The target was an MPN domain-containing protein from Pseudomonadota.

Target sequence: MALFIGMMFLDNQHGLIAFEVLFHGTINQSAVYPREVIRTALKHNAADVTLSHNHPSGNTTPSADDRKMTDVLKQAFTLIDVRVLDHIVIGGGRTTSFADRGLL

Starting nanobody, numbered sequentially along the chain: QLQLVESGGGLVQAGGSLRLSCTASGSADFMGWFRQGPGKEREFVAVIEWDDGSTYYVDSVKGRFTISRDNAKNTLYLQMNSLKSEDTAVYYCAALDLPGPDVFLYWGKGTRVTVSS

In silico complex, binder last:
């Protein structure tokens, strides 16, 4: 069962600069390390980011861990003035948006 | 709890120079400068990765401002040259401590820079 955590790096016009996989593995081994994410955003000169990940179960309900990861990354990106526009949970051919749920 | 103390702000004529300092009570992974001009939102100025010294700047200050550090003193600097009236702001030191997956962001109280025309 594979967990993917990805990030879209966007310019000031919300144009896609790059997509990076931040983690690929099992849910028990998942960790996103903010140092590497910040380095990547600086290299791309990103203005905004969108975070995405899948739930292998197919259930797209944001978990407590998903919300914590989002909050941690928002705090890290504050130092470099990068906005987290959304976090998209993917599963079973469906998506759930943090922004639509008021979780951002 | 990391403490950050800025100094070096003041009044300067356009075209002049100032050097800001920020002394940290401990280590951090990234340190940087933000500024907030009158009636404006806080904006990024520059950041340095503490270990390797890599630097990043907002475009409006490239070539005029230089961020640097002194590892022995845990001190961050911002050398500001060719100052313009639009550089008038409160300048904030910030530090990001990143132990593994955790994030701790710290802010100084700021130092005021006024550039007269």

All structures and outcomes described here were predicted by a model, and none was measured in an experiment.

## Trial 1: E49A

With E49A, in CDR2, the nanobody was predicted to bind about as tightly as the starting design, which remained the parent sequence. Glu49 had rested against the target's Arg39 and formed a salt bridge with it, whereas alanine hardly reached it. The binder's Asp51 switched its own salt bridge from target Arg35 to Arg39, which may have offset the loss. Binder Leu105 also lost contact with target Gln75.

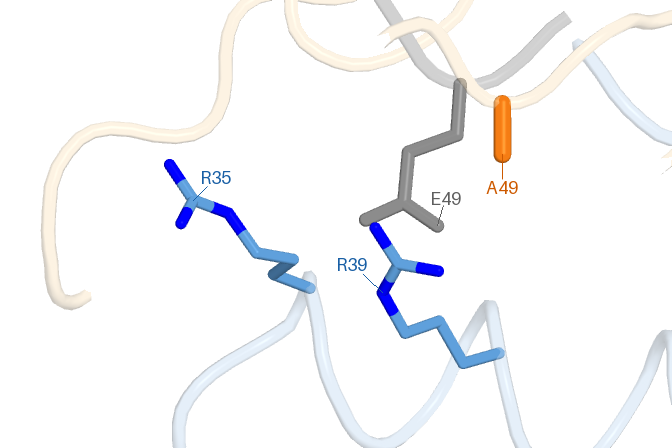
E49A beside target Arg35 and Arg39, with the old side chain in gray, the new one in orange and target residues in blue. Throughout, dashed lines are the polar contacts of just the one model drawn; the text counts only contacts that most of the models share.

## Trial 2: E49Q and V103Y

Pairing E49Q with the CDR3 swap V103Y was expected to give a much weaker binder. Val103 had sat against Pro34, Val72, Gln75 and Ala76 on the target's helices, and the variant could not be placed reliably. Since losing the charge at position 49 had just been tolerated, crowding by the large tyrosine ring was the likelier cause, although neither swap was tested alone.

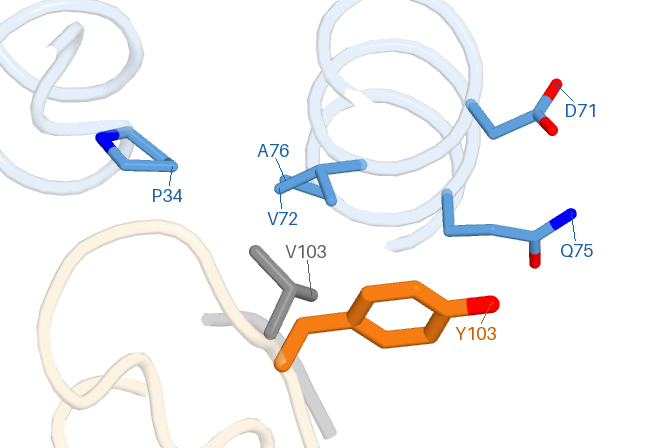
V103Y with target Pro34, Asp71, Val72, Gln75 and Ala76.

## Trial 3: G100P

G100P, in CDR3, left predicted binding essentially unchanged and was not kept. Gly100 had only grazed the target's Tyr33 and Pro34, and proline made no lasting contact. The neighboring Pro101 came away from target Tyr33, while binder Glu49 gained a salt bridge to target Arg35. Proline restricts the backbone far more than glycine does, but that brought no evident benefit here.

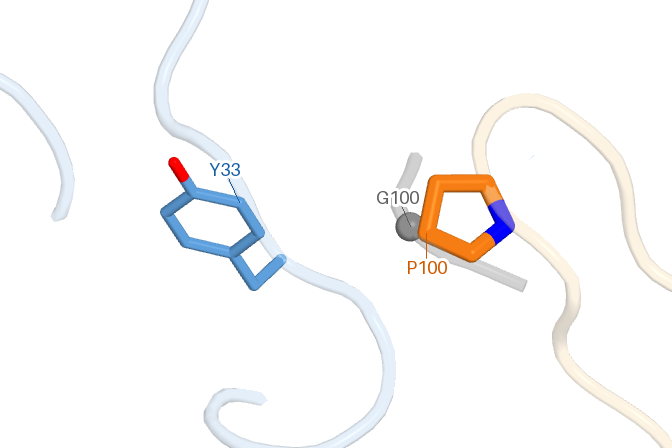
G100P near target Tyr33.

## Trial 4: F30L and L105E

The variant carrying F30L and L105E was predicted to bind more weakly. In the parent sequence, Phe30 of CDR1 lay against target Arg35, Ile38 and Leu79, and Leu105 of CDR3 against target Gln75, Thr78 and Leu79. No dependable arrangement emerged for the variant. Losing the aromatic ring, putting a charge beside the nonpolar Leu79, or both could have been responsible.

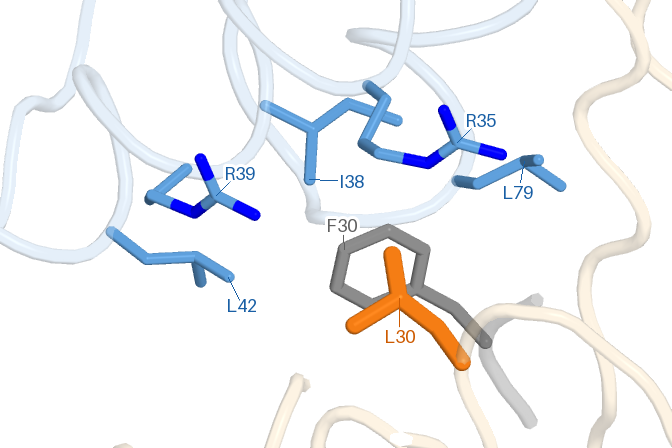
F30L among target Arg35, Ile38, Arg39, Leu42 and Leu79.

## Trial 5: F30M and Y56F

Together, F30M and Y56F were expected to make a weaker binder. Methionine put a flexible chain in place of the flat ring of Phe30. Phenylalanine removed the hydroxyl from Tyr56, which sat just after CDR2 and touched target Leu42. The change at position 30 was chemically the larger, but the modelled complex was too uncertain to show which swap mattered.

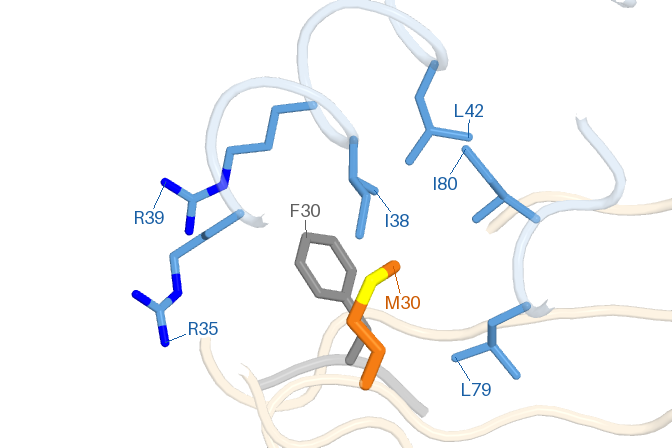
F30M with target Arg35, Ile38, Arg39, Leu42, Leu79 and Ile80.

## Trial 6: V103A

With V103A, the nanobody was predicted to bind much more tightly, and this variant became the parent sequence. Valine had contacted target Pro34, Val72, Gln75 and Ala76, while alanine kept only Val72 and Ala76. Binder Pro101 also stopped leaning on target Tyr33.

The gain therefore came with fewer contacts. One plausible reading is that valine, which branches close to the backbone, was too bulky for this spot, and that a lone methyl group let CDR3 settle more comfortably against the helix.

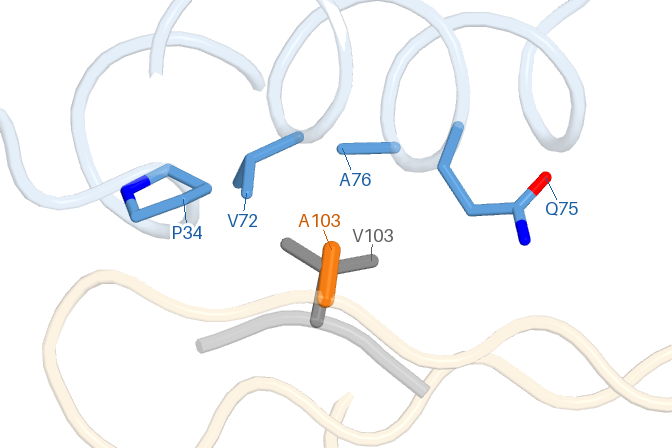
V103A facing target Pro34, Val72, Gln75 and Ala76.

## Trial 7: L98F

The CDR3 swap L98F was expected to yield a far weaker binder than the new parent sequence. Leu98 had fitted against the target's Pro34 and Arg35, and with phenylalanine there was no trustworthy placement of the nanobody. Both side chains are hydrophobic, so the size and rigidity of the ring were the probable trouble.

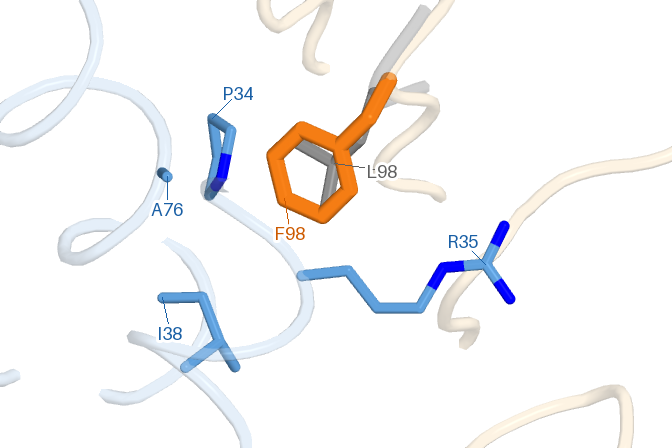
L98F beside target Pro34, Arg35, Ile38 and Ala76.

## Trial 8: A103V and L105S

Combining A103V with L105S gave a design predicted to bind much more weakly. Valine regained contact with target Pro34, while serine held none of the contacts that Leu105 had made with target Gln75, Thr78 and Leu79. The surrounding packing shifted too. Binder Phe30 left target Leu79 and picked up Leu42, binder Val47 lost target Leu79 and Ile80, and binder Trp107 came into contact with Leu79.

Restoring valine undid the large gain of trial 6 and could by itself explain the drop, so any added cost of serine remained unknown.

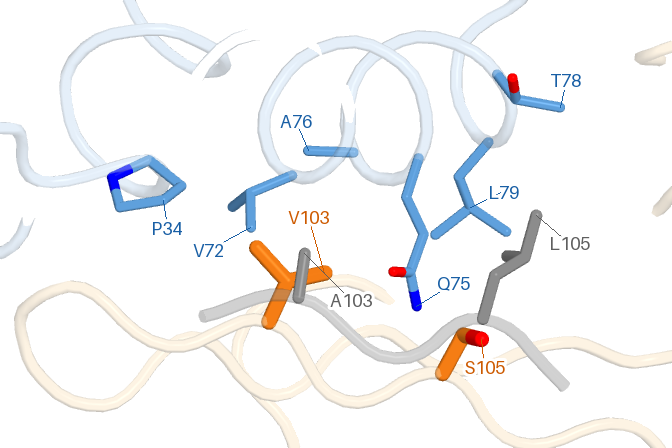
A103V and L105S with target Pro34, Val72, Gln75, Ala76, Thr78 and Leu79.

## Trial 9: F30I and G100R

F30I and G100R together weakened predicted binding sharply. Isoleucine replaced the ring that had met target Arg35, Ile38 and Leu79, and arginine put a long, charged chain where glycine had just skimmed target Tyr33 and Pro34. Either could have hurt, and the new contacts could not be read with confidence. Every replacement of Phe30 so far had fared poorly, though always alongside a second swap.

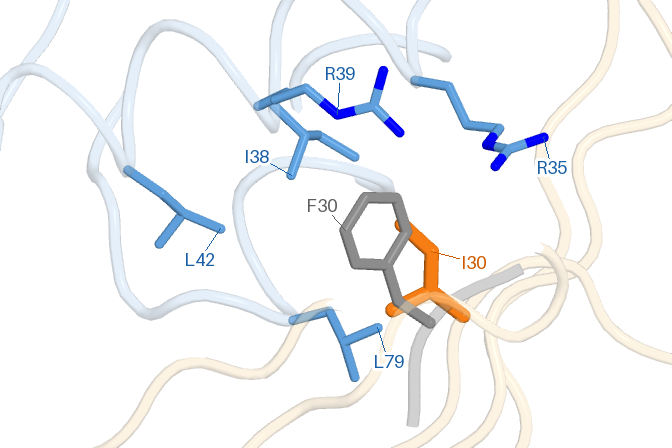
F30I among target Arg35, Ile38, Arg39, Leu42 and Leu79.

## Trial 10: D51N

After D51N, in CDR2, the nanobody was expected to be neither a stronger nor a weaker binder. Asp51 had formed a salt bridge with target Arg35, and asparagine, similar in shape but neutral, made no stable contact. The bridge seemed dispensable, perhaps because water competes well for charged groups at a protein surface.

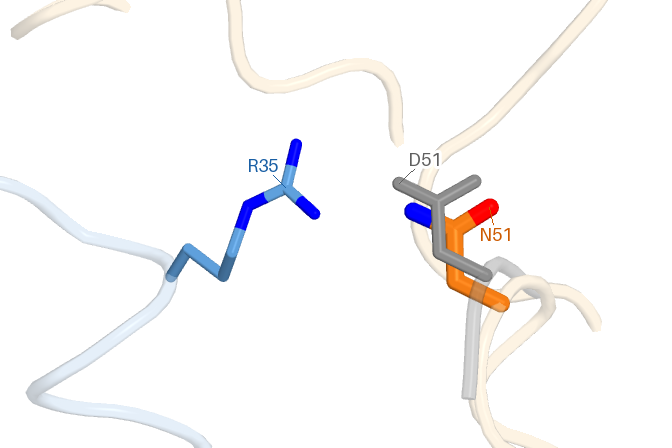
D51N near target Arg35.

## Trial 11: D51Q

D51Q was predicted to bind about as well as the parent sequence, so Asp51 stayed. The longer amide gave up the salt bridge and merely brushed target Arg35. Two neutral replacements now suggested that this position did not need its negative charge.

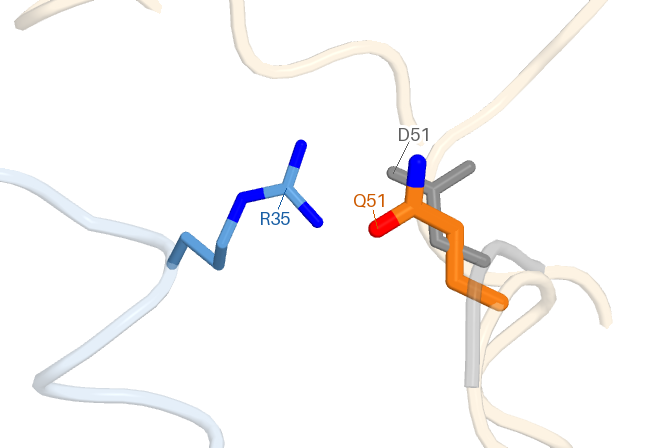
D51Q near target Arg35.

## Trial 12: G32F and P101I

With G32F and P101I, the design was expected to be a much weaker binder. Gly32, in the framework just after CDR1, had been at the edge of contact with target Leu79, and Pro101 had lightly touched target Val32, Tyr33, Pro34 and Val72. The variant found no convincing position on the target. A ring in place of glycine may have crowded the packing around Leu79, or isoleucine may have reshaped CDR3.

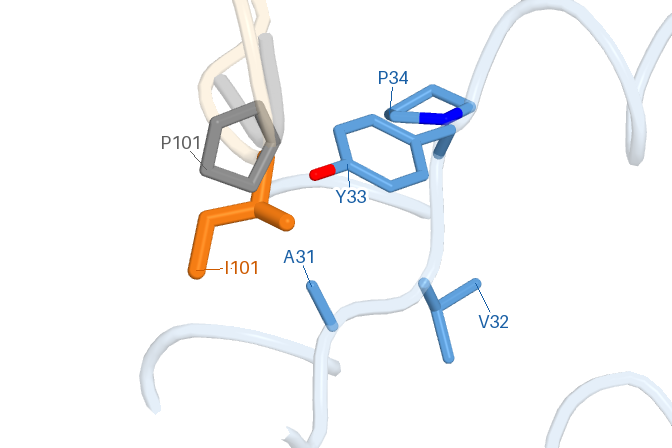
P101I, with the variant overlaid on the earlier design's pose, near target Ala31, Val32, Tyr33 and Pro34.

## Trial 13: Y56W

Y56W made no appreciable difference to predicted binding and was not carried forward. Tryptophan rested on the target's Leu42 just as tyrosine had. The site apparently had room for a larger aromatic group, but the extra surface found no new packing partner.

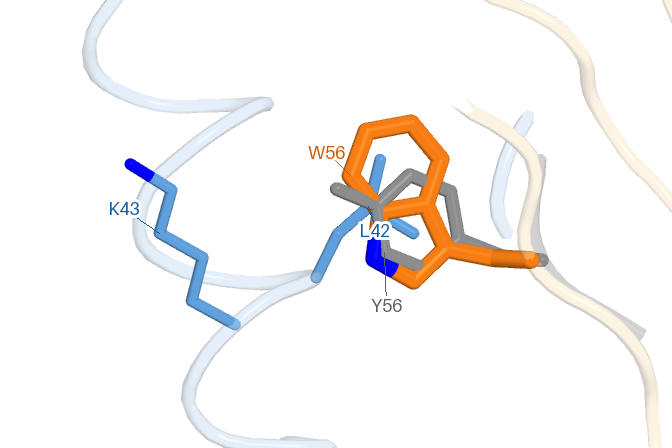
Y56W beside target Leu42 and Lys43.

## Trial 14: A103F

The A103F variant was predicted to bind far more weakly. Alanine had nestled against target Val72 and Ala76, whereas phenylalanine left the complex without a well-defined arrangement. This single swap supported the idea of a tight space at position 103: alanine did much better than either valine or phenylalanine, and the tyrosine variant of trial 2 fitted the same pattern.

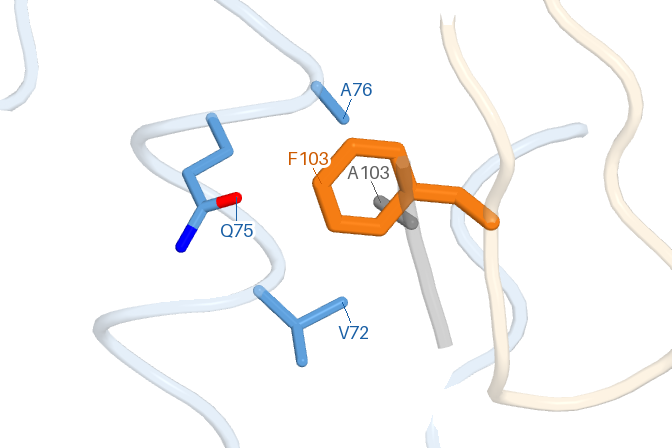
A103F facing target Val72, Gln75 and Ala76.

## Trial 15: D52R and P101G

Together, D52R and P101G were expected to make a stronger binder, and both entered the parent sequence. In CDR2, Asp52 had scarcely reached target Arg39, while Arg52 lay against it. Binder Glu49 stopped packing against Arg39 but kept its salt bridge. In CDR3, Gly101 retained only faint contact with target Pro34 and Val72.

Bringing two positive charges together is usually unfavorable, so the contacts did not readily explain the gain. Arginines can stack their flat ends, however, and Glu49 may have eased the repulsion. Glycine may also have relaxed the loop. Neither swap could be credited alone.

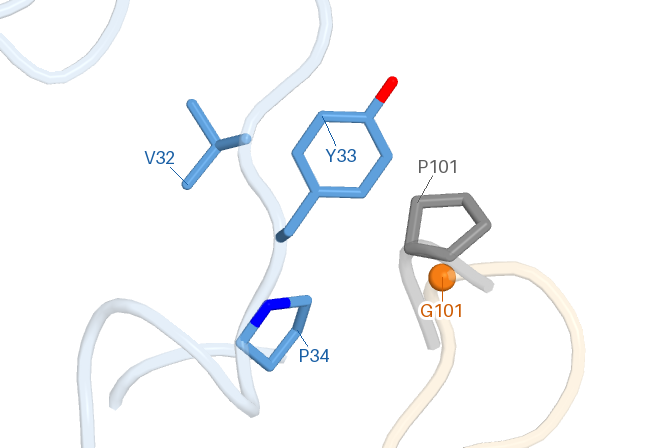
P101G near target Val32, Tyr33 and Pro34.

## Trial 16: G101Y and D102Y

With G101Y and D102Y in CDR3, the nanobody was predicted to bind more weakly than the updated parent sequence. Tyr101 reached target Ser30, Ala31 and Val32, where glycine had made little contact of any kind. Tyr102 exchanged the salt bridge between Asp102 and target Lys68 for a hydrogen bond and packing with the same lysine. The lost charge pair or reduced loop freedom may have outweighed the added contacts.

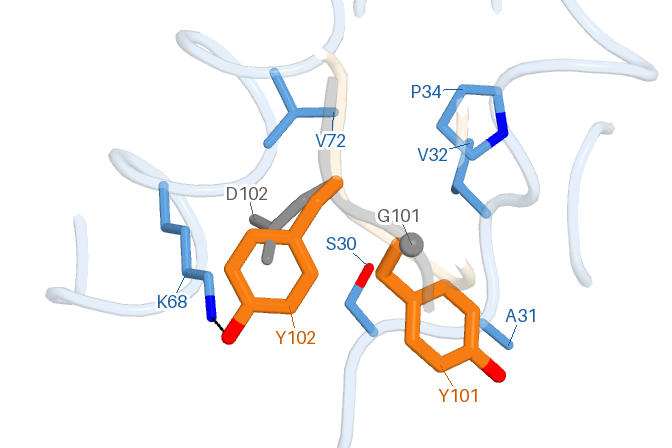
G101Y and D102Y with target Ser30, Ala31, Val32, Pro34, Lys68 and Val72.

## Trial 17: R52K and Y56V

R52K combined with Y56V was expected to produce a much weaker binder. The direct partners did not change: Lys52 still held a positive charge against target Arg39, and Val56 still touched target Leu42. Elsewhere, binder Phe30 lost its contact with target Arg35, and binder Val47 lost Leu42. Valine may have covered Leu42 less well than an aromatic ring, and lysine lacks arginine's flat stacking group, but the trial did not separate these effects.

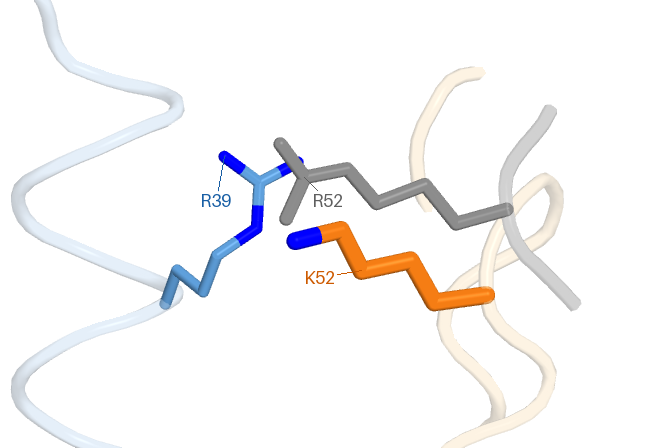
R52K beside target Arg39.

## Trial 18: L98F

L98F, now made in the parent sequence carrying Arg52 and Gly101, was predicted to bind much more weakly. This time its contacts could be read. Phe98 kept leucine's partners, target Pro34 and Arg35, and added Ala76. Binder Asp29 gained packing against target Arg35, while binder Val47 lost target Ile80. The ring may have wedged in at the expense of the fit elsewhere, in keeping with the large loss in trial 7.

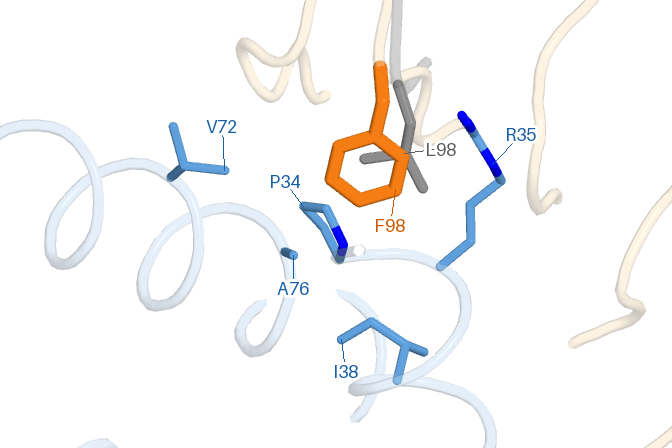
L98F with target Pro34, Arg35, Ile38, Val72 and Ala76.

## Trial 19: F104N

The CDR3 swap F104N left the nanobody an equally strong binder by prediction and was not kept. Neither phenylalanine nor asparagine made persistent contact with the target. That probably explained why so large a chemical change was tolerated between two interface residues, the binder's Ala103 and Leu105.

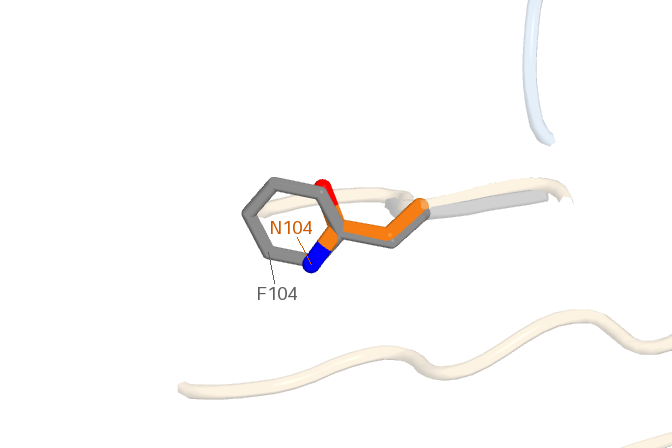
F104N, with no target residue close enough to be drawn.

## The resulting design

The best design overall came from trial 15 and carried D52R, P101G and V103A. It was predicted to bind much more tightly than the starting nanobody, and its interface was modelled with moderate confidence.

Final sequence: QLQLVESGGGLVQAGGSLRLSCTASGSADFMGWFRQGPGKEREFVAVIEWDRGSTYYVDSVKGRFTISRDNAKNTLYLQMNSLKSEDTAVYYCAALDLPGGDAFLYWGKGTRVTVSS

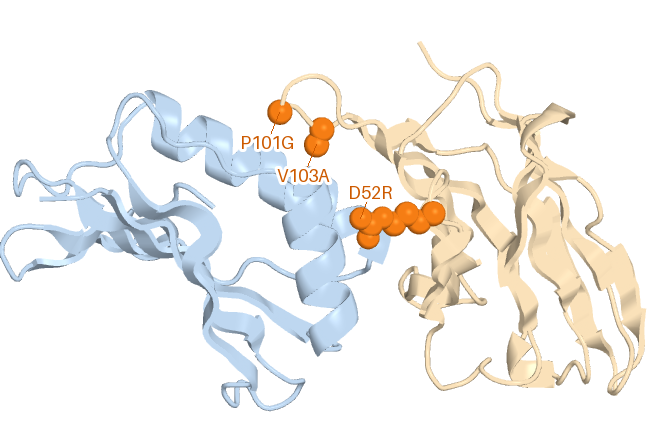
The whole final complex, with the target in pale blue, the binder in pale orange and the side chains that differ from the start as orange spheres.

## What this target wanted from a binder

The predictions favored close hydrophobic coverage of the target's helices. Target Leu79 was central, surrounded by the binder's Phe30, Phe34, Val47, Leu96 and Leu105. Beside it, binder Phe44 and Val47 met target Ile80, and binder Val47 and Tyr56 covered target Leu42. Phenylalanine at 30 and leucine at 105 looked worth keeping, although that evidence came only from paired swaps. Position 56 accepted either tyrosine or tryptophan. Positions 34, 44, 47 and 96 were never varied.

The clearest preferences concerned size in CDR3: a small alanine at 103, facing target Val72 and Ala76, and leucine over phenylalanine at 98, facing target Pro34 and Arg35.

Around this core, the binder's Asp29, Glu49 and Asp102 paired with target Arg35, Arg39 and Lys68, respectively. Not every salt bridge was needed, since the charge at 49 or 51 could be removed singly with little predicted effect. Arg52 and Gly101 were favored as a pair, and position 104 tolerated a polar replacement.

The predictions argued against aromatic bulk at 98 and 103 and, less certainly, against a large residue at 32, a polar one at 105, valine at 56, or tyrosines at both 101 and 102. They favored side chains that fitted the available space, even when a larger one touched more of the target.